Student: The target is a RidA/YER057c/UK114 family protein from Pseudomonadota: MTGTLRKIGGSARFSAIAVHNGQVHLAGQVSQLKDGDIEAQSRDVFAKVDALLTEAGSSREDLISVQIWLADMADYAGMNAVWDEWVSGVTPPTRVCVEARMAQPHYRVEVLAIAAAR

The starting binder is a nanobody: QVQLVESGGGLVQPGGSLRLSCAASRSISNLYYMGWYRQAPGKERESVASHAGGRFFGYADSVKGRFTISRDNAKNTVYLQMNSLKPEDTAVYYCTTLHLLSQEESWGQGTQVTVSS

A model of the two together, with the target as the first chain:
Amino acid sequence: MTGTLRKIGGSARFSAIAVHNGQVHLAGQVSQLKDGDIEAQSRDVFAKVDALLTEAGSSREDLISVQIWLADMADYAGMNAVWDEWVSGVTPPTRVCVEARMAQPHYRVEVLAIAAAR
Amino acid sequence: QVQLVESGGGLVQPGGSLRLSCAASRSISNLYYMGWYRQAPGKERESVASHAGGRFFGYADSVKGRFTISRDNAKNTVYLQMNSLKPEDTAVYYCTTLHLLSQEESWGQGTQVTVSS
Repeated sequence: MTGTLRKIGGSARFSAIAVHNGQVHLAGQVSQLKDGDIEAQSRDVFAKVDALLTEAGSSREDLISVQIWLADMADYAGMNAVWDEWVSGVTPPTRVCVEARMAQPHYRVEVLAIAAAR
Repeated sequence: QVQLVESGGGLVQPGGSLRLSCAASRSISNLYYMGWYRQAPGKERESVASHAGGRFFGYADSVKGRFTISRDNAKNTVYLQMNSLKPEDTAVYYCTTLHLLSQEESWGQGTQVTVSS
């Protein structure tokens, strides 16, 4: 890679994807299902991450690091049930999962992913 | 910009079924998050169902097990199969998209579903 920084998509406030030095950085992903439980929101968020990784020429196998915020740590087991299925069949990335108050009260989970570019 | 047109709404008795359709004006790639929302009179819009990527589905707790979202890419159409309908399902149902890269959002004009005993 030439070290060229590319920023793709997003809004006036953020880019959806940034690629630099062989790394793909995705904007944080939250669910569109404001009335979904933690499992529904987690499936939704991981599907959005999958779509963006594919657009960037990457995949789940190429994940380097994933940060997960939960509105309530009581949701840890429910989120992990979805996570375990989602990373089955690949070597999982590094991961952190912590509690945080998020930008909207209905967000139960937010995910920030960094992956290798292919 | 994608234009969305919903159809298939109507009046149905409790326990009945309806199938809603949402026709898109252009081909829908996997970068389009597709969803159904509903809004009852005097209430906020609420999410009902979503379809992202090729096969990922999400449902609100209130409709889980009764509603099924599906997608026919050849027809540029998203469906919502609604079974075991209840009076509380009465609302205007909207099809919506969000382009995951550009963040552009599109909404249909809505289709009325009325479940009355």

How does it sit?

Tutor: Every structure and binding verdict here is computed, not measured. Numbering is sequential, not an antibody scheme, and residues are the binder's unless marked as the target's. CDR3 lies against target Ile8, Gly10, Phe14 and Ile17, while CDR1 and CDR2 meet the helix around target Asp44 to Glu55. Framework residues hold the target's Gln32 to Asp37 loop.

Student: Asn30 grazes target Ala51, Leu31 rests on target Glu55, and Phe56 on target Ala47. Do Asn30→Phe, Leu31→Trp and Phe56→Trp tighten or loosen the modelled complex?

Tutor: They loosen it greatly. No reliable pose emerges, perhaps because the larger rings crowd the helix.

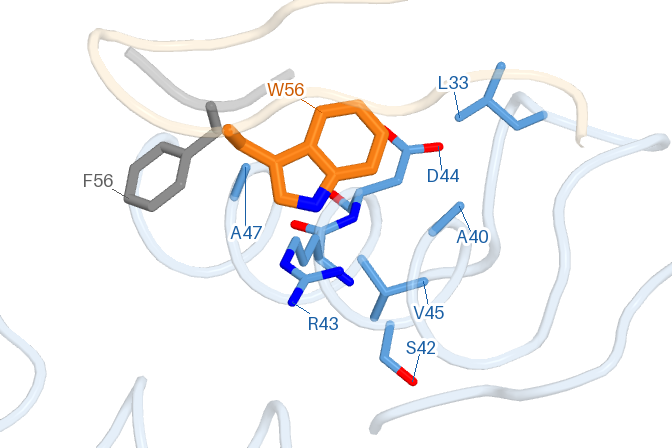
Phe56→Trp overlaid on the earlier pose, old side chain gray and new orange, with target residues including Arg43 and Ala47 blue. The close-ups each come from a single predicted structure, whose polar contacts are dashed; the discussion ignores those that don't recur across predictions.

Student: Ala52 skims target Ala47, and Ser102 target Gly10. What should Ala52→Ile and Ser102→Thr do alongside Leu31→Phe?

Tutor: They are expected to diminish binding sharply. The binder cannot be placed confidently; bulk beside the helix may again be responsible.

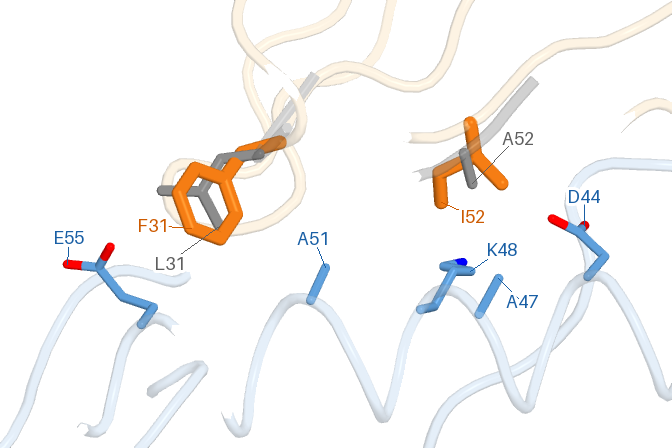
Leu31→Phe and Ala52→Ile with target Ala47 and Glu55.

Student: Tyr59 brushes target Leu33, Gly36 and Ala40. How would you class Tyr59→Phe with CDR1's Asn30→Thr and Leu31→Phe: stronger, weaker or unchanged?

Tutor: Predicted weaker, with no dependable structure to explain why.

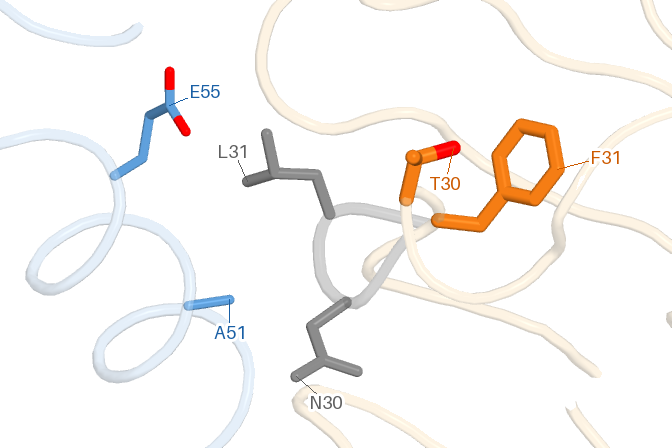
Leu31→Phe and Asn30→Thr overlaid on the earlier pose, with target Ala51 and Glu55.

Student: Ser50 meets target Leu33, Phe57 grazes target Arg43, and Leu100 lies against target Lys48. Do Ser50→Phe, Phe57→Tyr and Leu100→Arg make the binder less sticky?

Tutor: Yes, far less in the prediction. The pose is uncertain, but arginine beside lysine could bring repulsion.

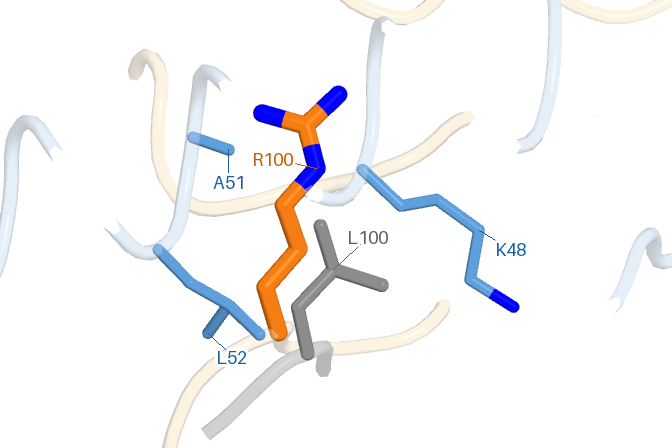
Leu100→Arg with target Lys48, Ala51 and Leu52.

Student: Leu101 contacts target Ile8, Gly9, Ile17 and Glu55, and shares a backbone hydrogen bond with target Gly10. Does Leu101→Asn, with Ala52→Glu and Phe56→Asn by the helix, tighten or loosen things?

Tutor: The modelled complex loosens greatly, leaving no trustworthy pose. Losing hydrophobic packing is a plausible cause.

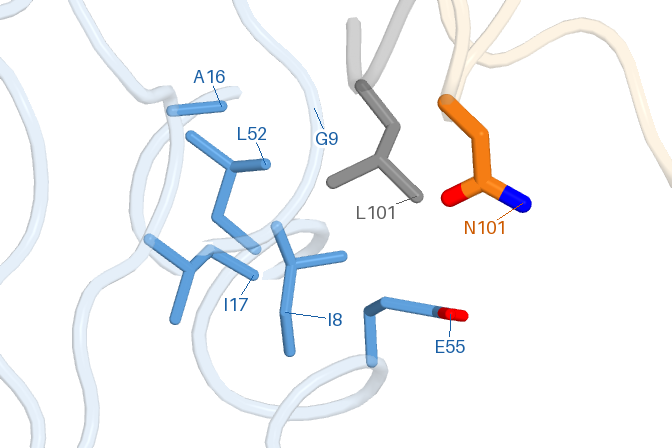
Leu101→Asn overlaid on the earlier pose, with target Ile8 and Ile17.

Student: Tyr33 presses against target Gln32, Asp44 and Lys48, hydrogen-bonding to the aspartate. Gln103 meets target Gly10 and Phe14. What is expected from Tyr33→Ser and Gln103→Ile?

Tutor: Enhanced predicted binding, so this design replaces the start as the current lead. Ser33 only brushes target Gln32 and Asp44, while Ile103 keeps the same partners. Removing the ring may relieve crowding, though neither swap is tested alone.

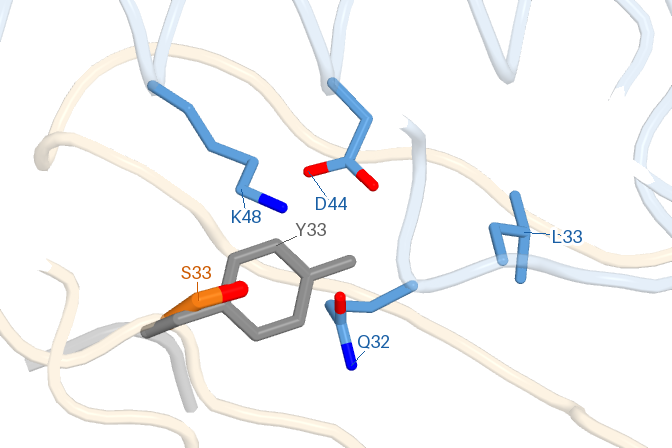
Tyr33→Ser with target Gln32, Asp44 and Lys48.

Student: Leu98 rests on target Gln32; Phe57 and Ser102 skim target Arg43 and Gly10, respectively. Stronger, weaker or unchanged with Phe57→Ala, Leu98→Phe and Ser102→Thr?

Tutor: Predicted stronger, and all three carry forward. Ala57 has no steady contact, Thr102 still skims the glycine, and Phe98 lies on target Gln32. Its flat ring may suit that amide.

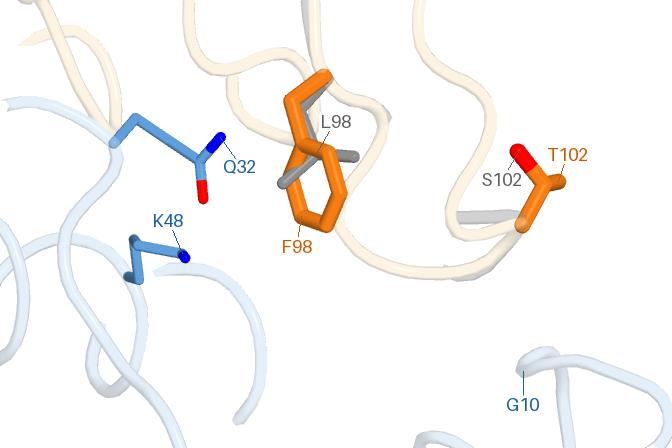
Leu98→Phe and Ser102→Thr with target Gly10 and Gln32.

Student: Gly58 lightly touches target Leu33, as Thr102 does target Gly10. Is the binder less sticky with Gly58→Asn and Thr102→Ser?

Tutor: Yes, according to the model. Asn58 settles against target Leu33, but Ser47 loses that contact and its hydrogen bonds to the backbone of target Lys34 and Asp35. The added side chain may displace the loop.

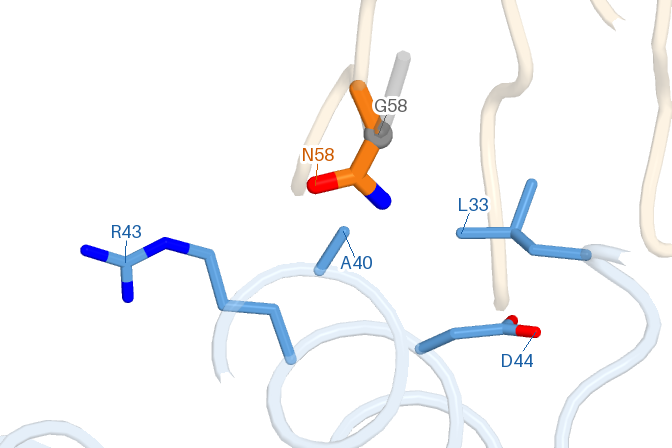
Gly58→Asn with target Leu33 and Ala40.

Student: Ser33 grazes target Gln32 and Lys48, Phe98 meets that glutamine, and Leu100 contacts target Lys48 and Leu52. Tighter or looser with Ser33→Leu, Phe98→Lys and Leu100→Tyr?

Tutor: Much looser, as computed. No convincing pose results; crowding or added positive charge near target Lys48 might contribute.

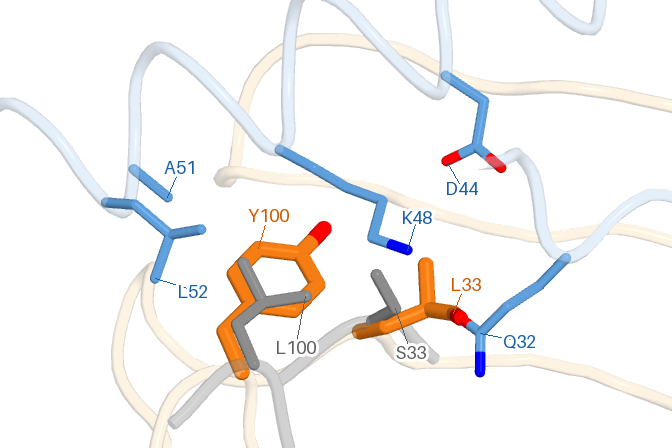
Leu100→Tyr and Ser33→Leu with target Gln32, Lys48 and Leu52.

Student: Gly53 skims target Ala47 and Ala51. What should Gly53→Thr do with Ser33→Tyr and Phe98→Tyr, both beside target Gln32?

Tutor: Binding is expected to fall steeply. Thr53 keeps the light contacts, both tyrosines meet target Gln32, and Tyr33 also reaches target Asp44. Ser47 loses a hydrogen bond to target Asp35, so the rings may be shifting that loop.

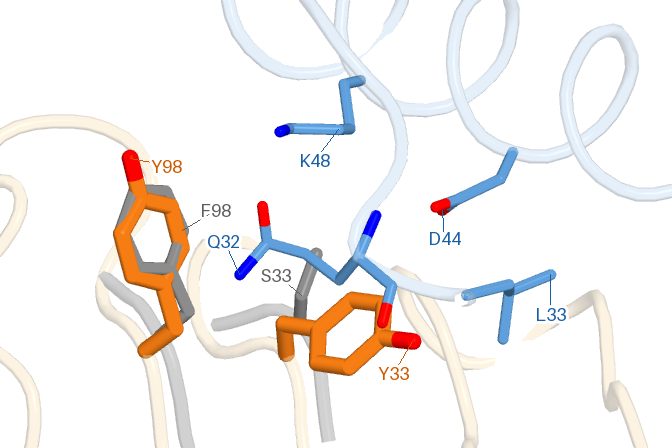
Ser33→Tyr and Phe98→Tyr with target Gln32 and Asp44.

Student: In the current lead, Ser50 meets target Leu33, Ala52 target Asp44, and Ile103 target Gly10 and Phe14. How do you class Ser50→Ala, Ala52→Ser and Ile103→Gln?

Tutor: As a stronger predicted binder, which becomes the current lead. Ala50 and Gln103 keep those partners, Ser52 hydrogen-bonds to target Asp44, and Arg45's backbone gains a bond to target Lys34. A small hydroxyl plausibly suits the carboxylate, and alanine the leucine, but the swaps share the credit.

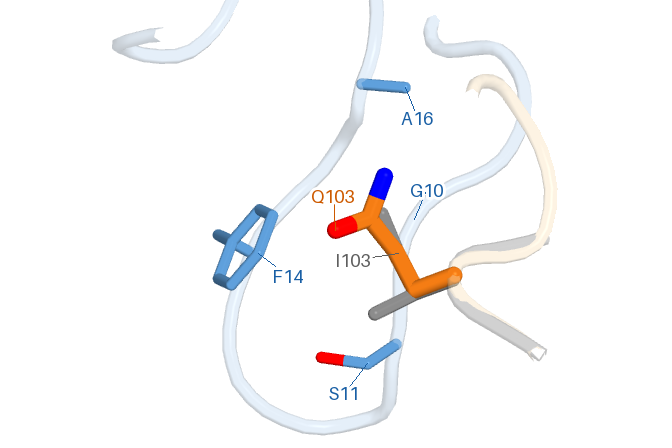
Ile103→Gln with target Gly10 and Phe14.

Student: Leu31 now contacts target Ala51 and Glu55. Does Leu31→Glu, with Ser52→Gln at target Asp44 and Phe98→Trp at target Gln32, tighten or loosen the complex?

Tutor: It loosens greatly in the model. Gln52 hydrogen-bonds to both those residues and Trp98 keeps its partner, but Glu31 disengages, possibly repelled by target Glu55. Arg45's bond disappears, as does Leu100's contact with target Leu52.

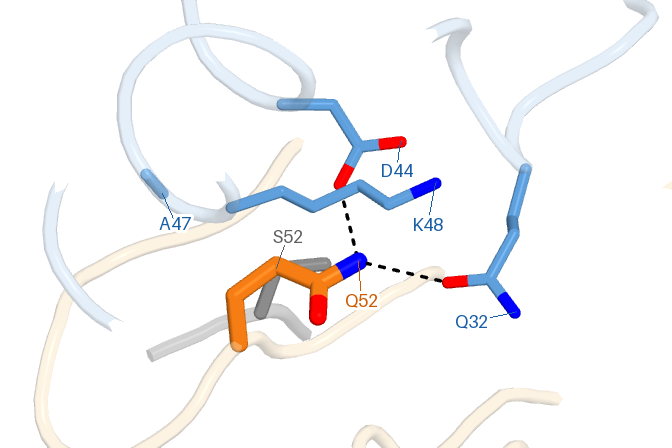
Ser52→Gln with target Gln32, Asp44, Ala47 and Lys48.

Student: Ala57 has no steady partner. What is expected from Ala57→Thr plus Leu31→Phe, at target Ala51 and Glu55?

Tutor: Greatly diminished predicted binding. Thr57 stays unengaged and Phe31 retains only the glutamate. Gln103 gains target Ser11, but Leu100 loses target Leu52, and Leu101 loses target Ile8 and Ile17. The ring may disturb CDR3's seating.

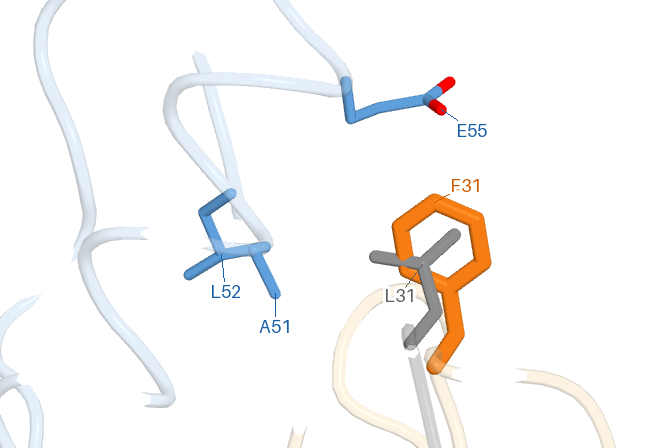
Leu31→Phe with target Ala51, Leu52 and Glu55.

Student: Ser33 brushes target Gln32 and Asp44, and Phe98 rests on the former. Stronger, weaker or unchanged with Ser33→Tyr, Phe98→Leu and the helix-facing Leu31→Phe?

Tutor: Predicted far weaker. Tyr33 meets target Gln32 while Leu98 scarcely reaches it. Phe31 loses target Ala51, Leu100 loses target Leu52, and Arg45's bond goes. A bulkier CDR1 may fit poorly.

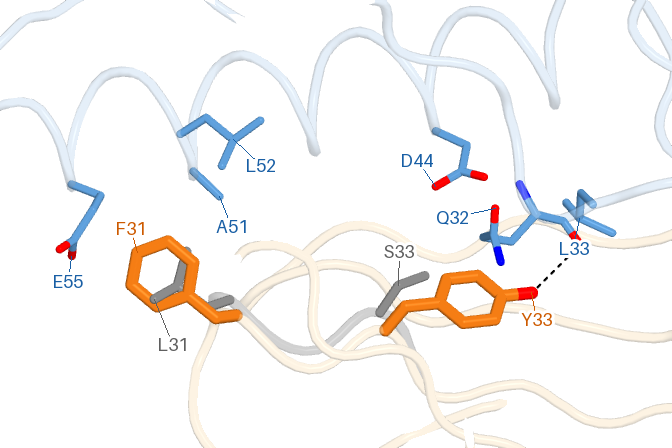
Ser33→Tyr and Leu31→Phe with target Gln32 and Glu55.

Student: Phe56 now covers target Ala40, Arg43, Asp44 and Ala47; Gln103 meets target Gly10 and Phe14. Do Phe56→Asp, Gln103→Arg and Leu31→Tyr reduce stickiness?

Tutor: Yes, greatly, as modelled. Tyr31 hydrogen-bonds to target Glu55 and Arg103 keeps the same partners, but Asp56 detaches, perhaps repelled by target Asp44. Arg45's bond vanishes, along with Leu100's hold on target Leu52 and Leu101's on target Ile8.

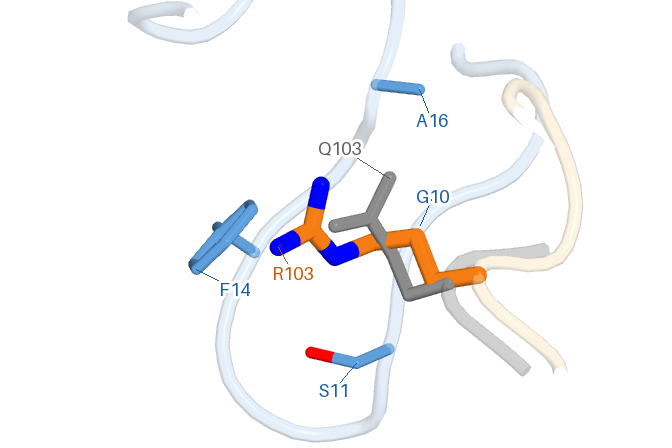
Gln103→Arg with target Gly10 and Phe14.

Student: Ser52 bonds to target Asp44, and Gly58 grazes target Leu33. Tighter or looser with Ser52→Ile, Gly58→Ala and Leu31→Phe?

Tutor: The computed complex is much looser. Phe31 keeps both helix partners, and Ala58 brushes target Leu33 and Ala40. Ile52 rests on target Asp44 and Ala47 without serine's hydrogen bond, and Ser47 loses one to target Asp35. Those polar losses may explain it.

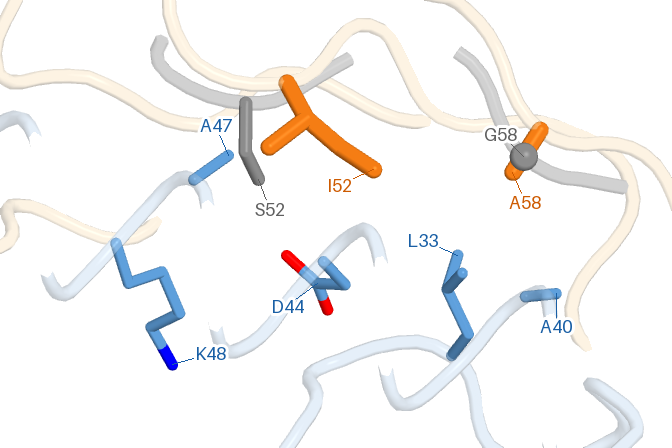
Ser52→Ile and Gly58→Ala with target Leu33, Asp44 and Ala47.

Student: Which design comes out best overall?

Tutor: The current lead, predicted to bind far better than the start, with a confident pose. It carries Tyr33→Ser, Ser50→Ala, Ala52→Ser, Phe57→Ala, Leu98→Phe and Ser102→Thr: QVQLVESGGGLVQPGGSLRLSCAASRSISNLYSMGWYRQAPGKERESVAAHSGGRFAGYADSVKGRFTISRDNAKNTVYLQMNSLKPEDTAVYYCTTFHLLTQEESWGQGTQVTVSS

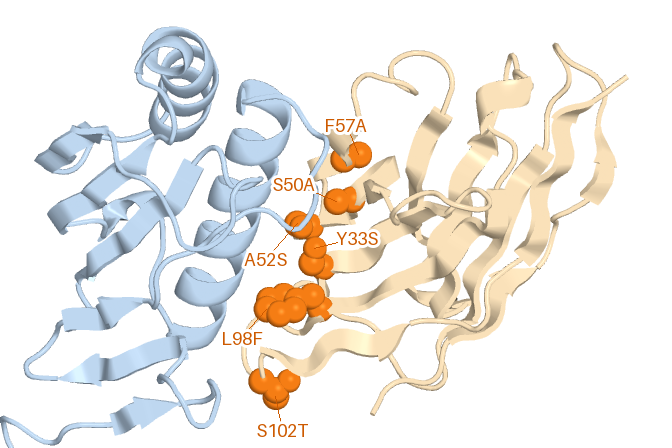
The final complex, target pale blue and binder pale orange, with changed side chains as orange spheres.

Student: What does this target want from a binder?

Tutor: The predictions favor hydrophobic Leu31, Phe56 and Leu100 along the target's helix, Leu101 against target Ile8 and Ile17, and Phe98 on target Gln32. Polar Tyr37 and Ser47 anchor the target's loop, with Lys64 forming a salt bridge to target Asp37. Small residues fit between: Ser33, Ala50, Gly58 and Ser52, whose hydroxyl meets target Asp44.

They disfavor aromatics at binder position 31, bulk at 33, 52 or 58, and charges replacing the hydrophobic contacts. Since the swaps come in groups, each preference remains an inference.